Antibody substitutions against a bacterial YCII-related domain-containing protein

Target, a bacterial YCII-related domain-containing protein: MSTVYIVILTYIKPLEEIDAAIPAHVEWLKKGYSEGIFLASGRRIPRNGGVILAKCESFASLEERLREDPFQVLKLATAEIIPFEPSMKTELLDSVF

Starting antibody Fv, with the heavy chain (HC) and light chain (LC) each numbered sequentially: VH: QVQLQESGPGLVKPSETLSLTCTVSGFSISGHAWHWVRQAPGKGLEWLGVIVGKGGTKYNTPFTSRLTISVDTSKNQFSLKLSSVTAADTAVYYCARSVGGALLHWGQGTLVTVSS VL: EIVLTQSPDFQSVTPKEKVTITCRASQSDNNKLHWYQQKPDQSPKLLIKHTSTLQSGIPSRFSGSGSGTDFTLTINSLEAEDAATYYCQQNGRTEDTFGQGTKLEIK

The two are predicted to dock like this:
Amino acid sequence: MSTVYIVILTYIKPLEEIDAAIPAHVEWLKKGYSEGIFLASGRRIPRNGGVILAKCESFASLEERLREDPFQVLKLATAEIIPFEPSMKTELLDSVF
Amino acid sequence: QVQLQESGPGLVKPSETLSLTCTVSGFSISGHAWHWVRQAPGKGLEWLGVIVGKGGTKYNTPFTSRLTISVDTSKNQFSLKLSSVTAADTAVYYCARSVGGALLHWGQGTLVTVSS
Amino acid sequence: EIVLTQSPDFQSVTPKEKVTITCRASQSDNNKLHWYQQKPDQSPKLLIKHTSTLQSGIPSRFSGSGSGTDFTLTINSLEAEDAATYYCQQNGRTEDTFGQGTKLEIK
């Protein structure tokens, strides 16, 4: 089966600096959604980062994409990539992965 | 084909503000990372800063009080302003675009001399 | 933040020789090191990205290697057109920095 990725973003700068870069970060997310790479994303609770759910050809191609994230360019957050193979899922997700 | 071209005055008086513009051709400025790098005559490369979007900036620490980088999306340009210049700011100034953190596309560079 | 120290500062070299330039980082940059070539009166040109990835259009005689704090640019069988100044650059966790440069001249 294809590999699905969880990307965990963790902020390493004050929220004021994060907030200044959010418009650019959102534009970067939209490119990932339009290309069918990003499936879902959202803010962590409590507000210390974000999570992205991705379906991508490889770990390396996802790393390459993440290098262009404004949060990475500006050194505002760290990113951890957790690959997994979905072995159990609801039928609603059969058309997704 | 991506082209970057620096423009601005070649001579700036001490204590005034150095102002340069980079015009981007063949590529939209939105959604990419844009840098300024300089090189004093006979010296090495010195990174000044980067901009992503309209407000996401990071500046090299010695320049944080004097440097402003900004974007004008309607003109497909980004700009540098360096205040309170001295002779030490005489250099060739390059604009550049990074991909994956590597500076892939470079302008030709423009010499700015700080002199009375 | 991260200081990059290149070695040597200068080298006079003979065509067809193997040339090695080193770049040492004061701290690990998490494999975010890049190499540039700059000829007189020209803009820098990207040669190697992310330690070892050859940039499209760059001759295969150029290669990069390294890890941690020690990185190497290798020119395997030097050509006369390779006379230039070479810079390493890091963009890891800190502000971008460049090494001081290594100038290669042809004998």
């Amino acid at each position: 089966m294809s590999t699905v990725y969880i990307v965990i973003l963790t902020y390493i700068k004050p929220l004021e600096e994060i907030d200044a870069a959010i418009p650019a970060h959102v534009e970067w997310l939209k490119k990932g959604y339009s290309e069918g790479i990003f499936l879902a994303s959202g803010r962590r609770i409590p507000r210390n980062g974000g999570v992205i759910l991705a379906k991508c050809e490889s770990f390396a191609s996802l790393e390459e994409r993440l290098r262009e994230d404004p949060f990475q360019v500006l050194k505002l957050a760290t990113a951890e990539i957790i690959p997994f193979e979905p072995s159990m899922k609801t039928e609603l997700l059969d058309s997704v992965f | 084909q991506v082209q970057l071209q620096e423009s601005g005055p070649g001579l700036v008086k001490p204590s005034e503000t150095l102002s340069l513009t980079c015009t981007v051709s063949g590529f939209s400025i939105s959604g990419h990372a844009w840098h300024w790098v300089r090189q004093a005559p006979g010296k090495g490369l010195e990174w000044l800063g980067v901009i992503v979007g309209k407000g996401g900036t990071k500046y090299n620490t010695p320049f944080t009080s004097r440097l402003t980088i900004s974007v004008d999306t309607s003109k497909n340009q980004f700009s540098l302003k360096l205040s309170s210049v001295t002779a030490a700011d005489t250099a060739v100034y390059y604009c550049a675009r990074s991909v994956g953190g590597a500076l892939l596309h470079w302008g030709q560079g423009t010499l700015v001399t700080v002199s009375s | 933040e991260i200081v990059l120290t290149q070695s040597p500062d200068f080298q006079s070299v003979t065509p067809k020789e193997k040339v090695t330039i080193t770049c040492r980082a004061s701290q690990s940059d998490n494999n975010k090191l890049h190499w540039y070539q700059q000829k007189p009166d020209q803009s820098p040109k990207l040669l190697i990205k992310h330690t070892s990835t050859l940039q499209s259009g760059i001759p295969s005689r150029f290669s990069g290697s390294g890890s941690g704090t020690d990185f190497t640019l290798t020119i395997n069988s030097l050509e006369a057109e390779d006379a230039a100044t070479y810079y390493c650059q890091q963009n890891g966790r800190t502000e971008d920095t460049f090494g001081q440069g290594t100038k290669l001249e042809i004998k």

All structures and binding outcomes described here are computed predictions, not measurements.

1. What does HC G100H, in CDR-H3, do to the starting design? The variant is expected to be a far weaker binder. HC Gly100 makes a backbone hydrogen bond to Glu68 in a helix of the target, but with histidine the antibody cannot be placed reliably. Glycine takes little room and allows unusual backbone angles, either of which may help this bond form. The starting design stays.

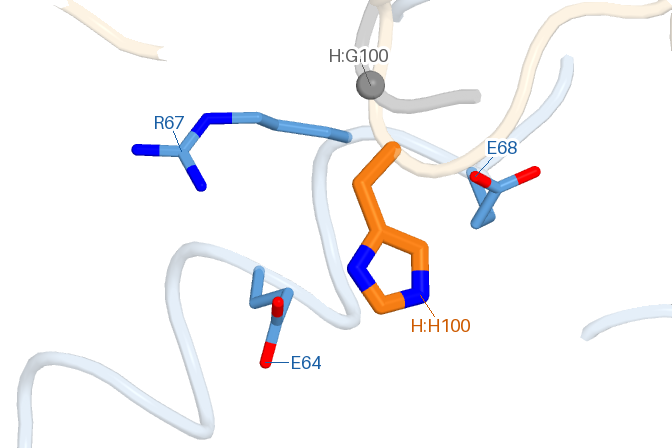
HC G100H near target Glu64, Arg67 and Glu68, with the old residue in gray, the new side chain in orange and target residues in blue. Here and below, any dashes link polar atoms that lie close in one sampled model; the text follows the consensus of the predictions, so the two can differ.

2. How does the design fare with LC H50Y, in CDR-L2? Predicted binding is about the same. LC His50 rests against target Arg67, and tyrosine does too. Either flat ring can lie along an arginine side chain, which may be why the exchange matters so little. Histidine is retained.

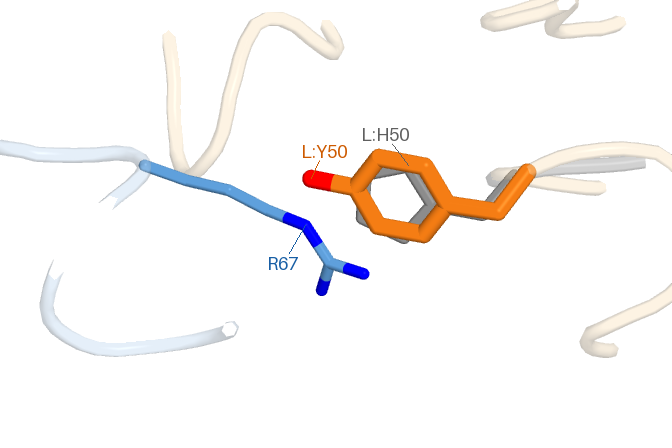
LC H50Y beside target Arg67.

3. What follows from HC S98K, in CDR-H3? A much weaker binder is expected. HC Ser98 only grazes target Glu68, and the lysine variant has no dependable binding arrangement. A positive charge near a glutamate can look attractive, but the long side chain may not fit where the small serine sits. The substitution is dropped.

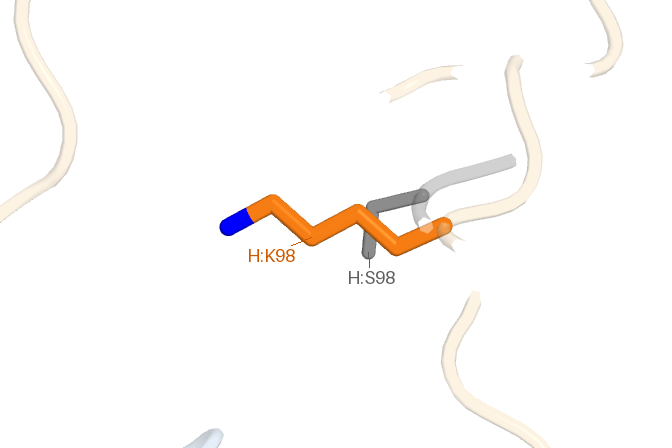
HC S98K, with no target residue close enough to be drawn.

4. How does HC G100D compare with the best design so far? It is expected to be a far weaker binder. Glycine's backbone hydrogen bond to target Glu68 gives way to a complex too uncertain to read contacts from. Aspartate could repel that glutamate, but histidine also fared badly, so the loss of glycine's compactness or flexibility is the more general explanation. Glycine stays.

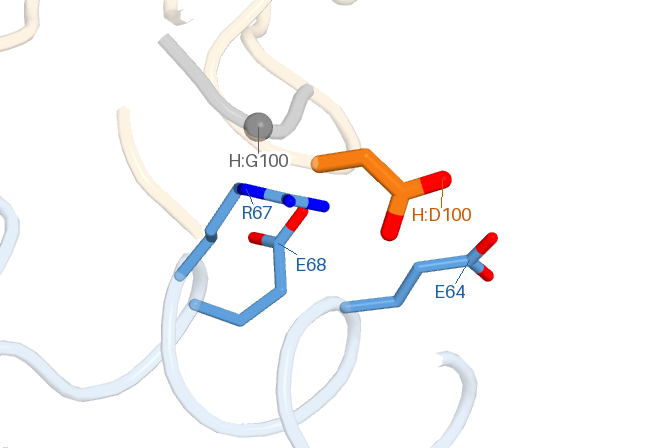
HC G100D with target Glu64, Arg67 and Glu68.

5. And what of HC G100E, whose acidic side chain is one carbon longer? This too is expected to be a much weaker binder. No reliable pose replaces the one in which HC Gly100 bonds to target Glu68. The extra reach apparently solves nothing, as the substitution still removes glycine and still brings negative charge toward an acidic residue. It is set aside.

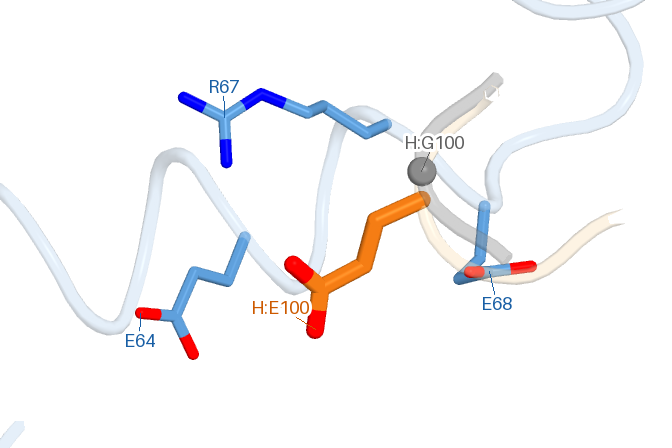
HC G100E with target Glu64, Arg67 and Glu68.

6. What is the effect of HC V50A, in CDR-H2? The prediction is for a far weaker binder. HC Val50 lightly touches target Val73 and Leu74, two hydrophobic helix residues, while the alanine variant cannot be positioned with confidence. Such light contact hardly accounts for so large a loss, so valine may also support the neighbouring antibody residues. Valine is kept.

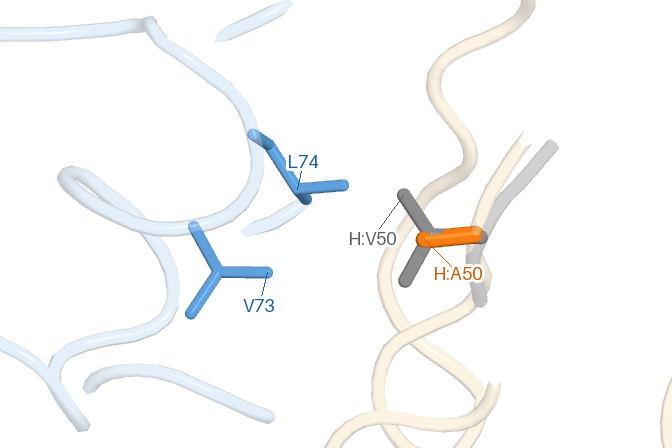
HC V50A near target Val73 and Leu74.

7. What happens when LC R93E reverses a charge in CDR-L3? Binding is expected to be essentially unchanged. LC Arg93 brushes target Ile12, Lys75 and Thr78, and glutamate brushes only the last two, with no salt bridge to the lysine. Elsewhere, HC Val50 settles more closely against target Val73, without a net benefit. Charge seems to count for little at this peripheral position, and the substitution is not carried forward.

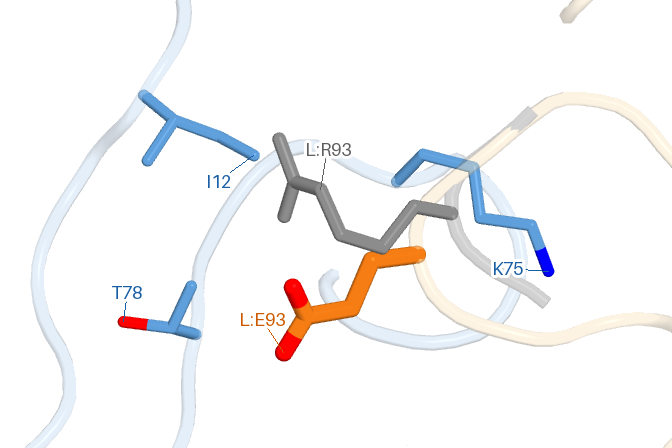
LC R93E with target Ile12, Lys75 and Thr78.

8. Where does HC G100Y leave the design? It is expected to be a weaker binder. The modelled complex becomes uncertain, so the backbone hydrogen bond from this position to target Glu68 can no longer be counted on. The loss is smaller than with histidine or the acids even though tyrosine is larger, which suggests that bulk alone does not set the penalty. Glycine remains.

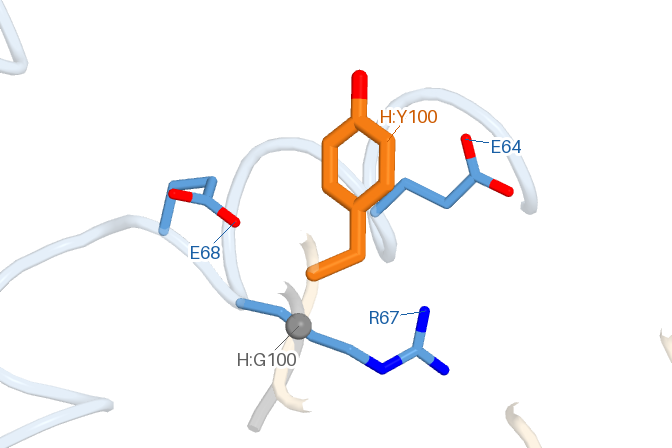
HC G100Y near target Glu64, Arg67 and Glu68.

9. How does CDR-H2 respond to HC V50L? A weaker binder is expected, though the drop is smaller than with alanine. Valine's light contacts with target Val73 and Leu74 give way to an unreliable pose. Leucine is also hydrophobic, but it is longer and branches farther from the backbone. With both a smaller and a larger residue doing worse, the site appears to favor valine's shape, and valine stays.

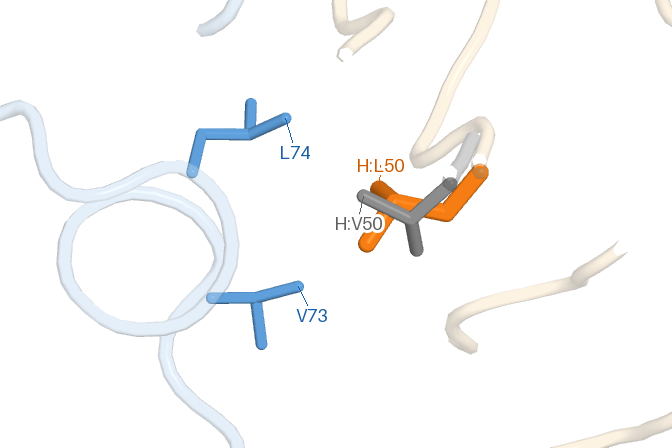
HC V50L near target Val73 and Leu74.

10. What comes of HC A33V, in CDR-H1? The result is expected to be a far weaker binder. HC Ala33 just reaches target Val73, and with valine no trustworthy complex emerges. A larger hydrophobic side chain helps only if there is space to fill, and here the two added methyl groups may crowd the target or the adjacent antibody loops. Alanine is retained.

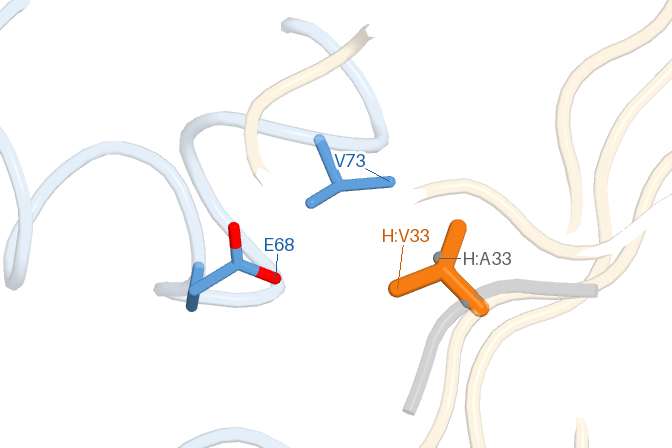
HC A33V with target Glu68 and Val73.

11. What does HC V99T, in CDR-H3, mean for binding? The variant is predicted to be a weaker binder. HC Val99 has only a glancing contact with target Glu68, and threonine's contacts cannot be assigned reliably. The two side chains are similar in shape, but threonine trades a methyl group for a hydroxyl. Valine's hydrophobic character may therefore help to seat the loop that carries HC Gly100. The substitution is left out.

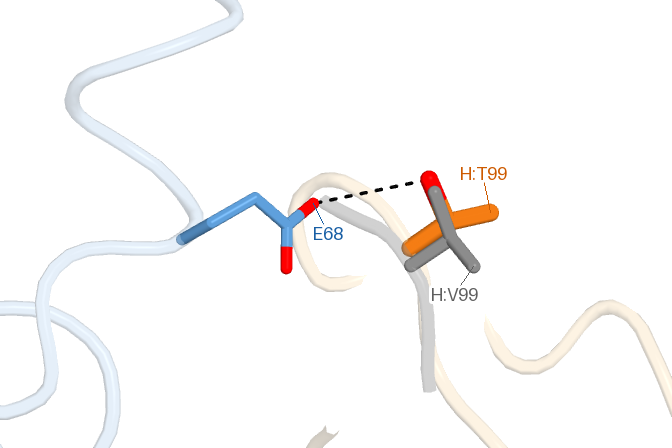
HC V99T beside target Glu68.

12. How does LC G92Q, in CDR-L3, turn out? It is expected to be neither a stronger nor a weaker binder. Glycine and glutamine both just skim target Lys75, although HC Lys58 stops packing against that residue in the variant. This position seems to have room for a side chain, but glutamine finds no new partner. The starting design is still the best design so far.

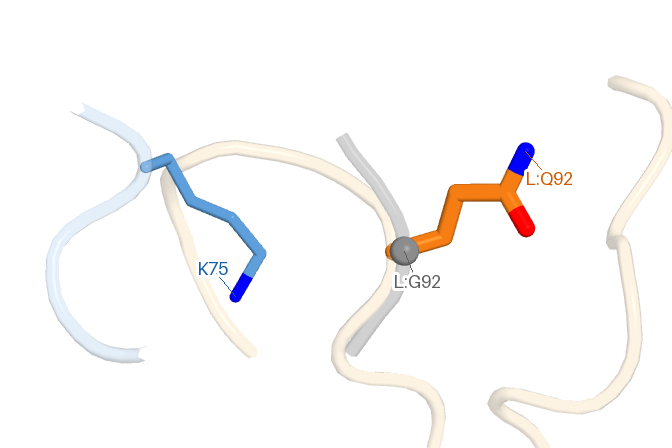
LC G92Q beside target Lys75.

13. What results from HC G56R, in CDR-H2? A much weaker binder is expected. HC Gly56 makes faint contact with target Ala20 and Leu74, whereas the arginine variant has no well-defined placement. A long, charged side chain is probably a poor match for these nonpolar neighbours, and the loop may also rely on glycine to turn. Glycine is kept.

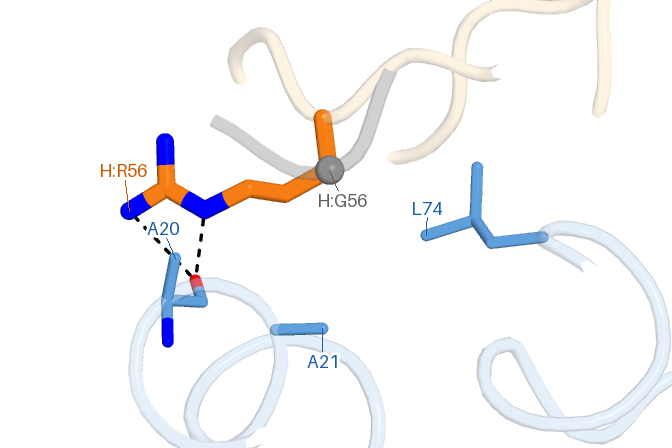
HC G56R with target Ala20, Ala21 and Leu74.

14. What about HC G100I, which puts a branched hydrophobic residue in CDR-H3? It is expected to be a far weaker binder. Once more, the arrangement with a backbone hydrogen bond to target Glu68 is replaced by an uncertain one. Aromatic, acidic and aliphatic residues have all fallen short here, which points to a need for glycine's backbone freedom or close approach. The substitution is discarded.

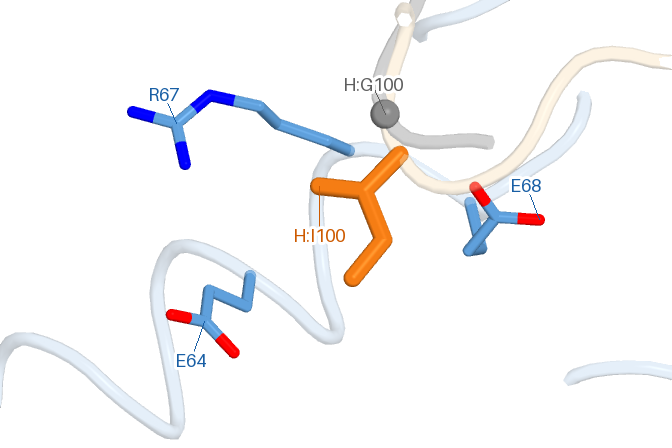
HC G100I near target Glu64, Arg67 and Glu68.

15. How does HC K58L, in CDR-H2, affect the design? It is expected to be a stronger binder. HC Lys58 lies against target Leu74 and Lys75, but its positive charge sits close to that of target Lys13. Leucine keeps both packing contacts and carries no charge. The gain plausibly comes from relieving repulsion while preserving the hydrocarbon surface that lysine supplied. This variant becomes the best design so far.

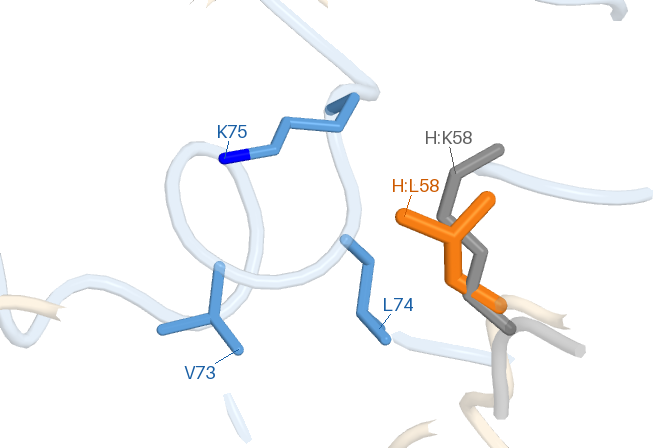
HC K58L with target Val73, Leu74 and Lys75.

16. With HC Leu58 in place, what does HC G55N do in the same loop? A stronger binder is expected. HC Gly55 has no consistent contact with the target, while asparagine reaches Ala20 in a target helix and packs against it. Although asparagine can form hydrogen bonds, the likely benefit here is simply added contact with a small side chain that permits close approach. The substitution joins HC K58L in the best design so far.

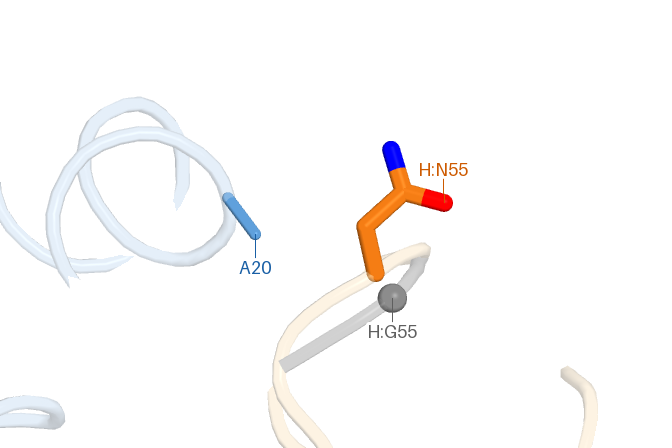
HC G55N beside target Ala20.

17. What happens when LC R93P, in CDR-L3, is added to those two substitutions? The variant is expected to be a stronger binder. Arginine and proline each only graze target Lys75, and the backbone hydrogen bond between LC Asn91 and that lysine is lost, so the contacts do not explain the gain. Proline restricts the backbone and may favor a useful loop shape, which would fit with glutamate making no difference here in round 7. The substitution is kept.

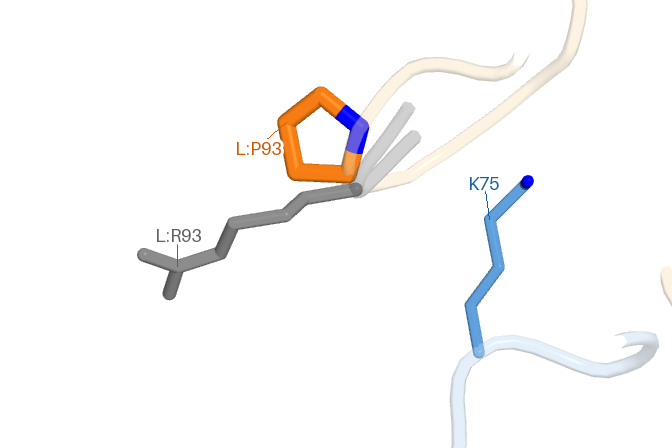
LC R93P beside target Lys75.

The best design overall carries HC K58L, HC G55N and LC R93P: VH: QVQLQESGPGLVKPSETLSLTCTVSGFSISGHAWHWVRQAPGKGLEWLGVIVGKNGTLYNTPFTSRLTISVDTSKNQFSLKLSSVTAADTAVYYCARSVGGALLHWGQGTLVTVSS VL: EIVLTQSPDFQSVTPKEKVTITCRASQSDNNKLHWYQQKPDQSPKLLIKHTSTLQSGIPSRFSGSGSGTDFTLTINSLEAEDAATYYCQQNGPTEDTFGQGTKLEIK

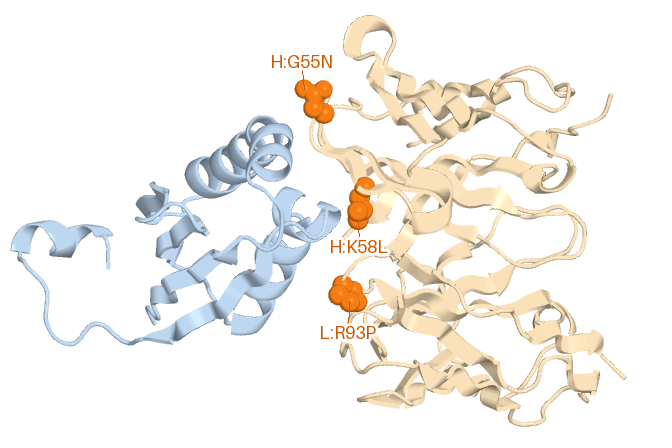
The whole final complex, with the target in pale blue, the antibody in pale orange and the side chains that differ from the start as orange spheres.

This design is expected to be a far stronger binder than the starting one, although its interface is predicted with only moderate confidence. The site is mostly helical, with target Lys75 contributed by a loop.

The predictions favor a binder that covers the target's nonpolar patch with CDR-H2. Hydrophobic HC Val52 lies against target Pro70, Val73 and Leu74, while HC Leu58 meets target Leu74 and Lys75. An uncharged, hydrophobic side chain is preferred to lysine at HC position 58, probably because target Lys13 is nearby. HC Asn55 extends the contact to target Ala20.

Around that patch, the predictions favor glycine at HC position 100 for its backbone hydrogen bond to target Glu68, and accept either a histidine or a tyrosine ring at LC position 50 against target Arg67. In the final complex, target Lys75 is held by a backbone hydrogen bond with LC Gly92 and a salt bridge with the acidic LC Asp96. Proline is favored at LC position 93 despite its minimal contact. HC Val52 and LC Asp96 are never varied, so their roles rest on the modelled structure alone.

The predictions argue against replacing HC Gly100, putting long, positively charged side chains at HC Gly56 or HC Ser98, enlarging HC Ala33, resizing HC Val50 or making HC Val99 polar. Most of these residues scarcely touch the target, so light contact should not be taken to mean that a position is free to change.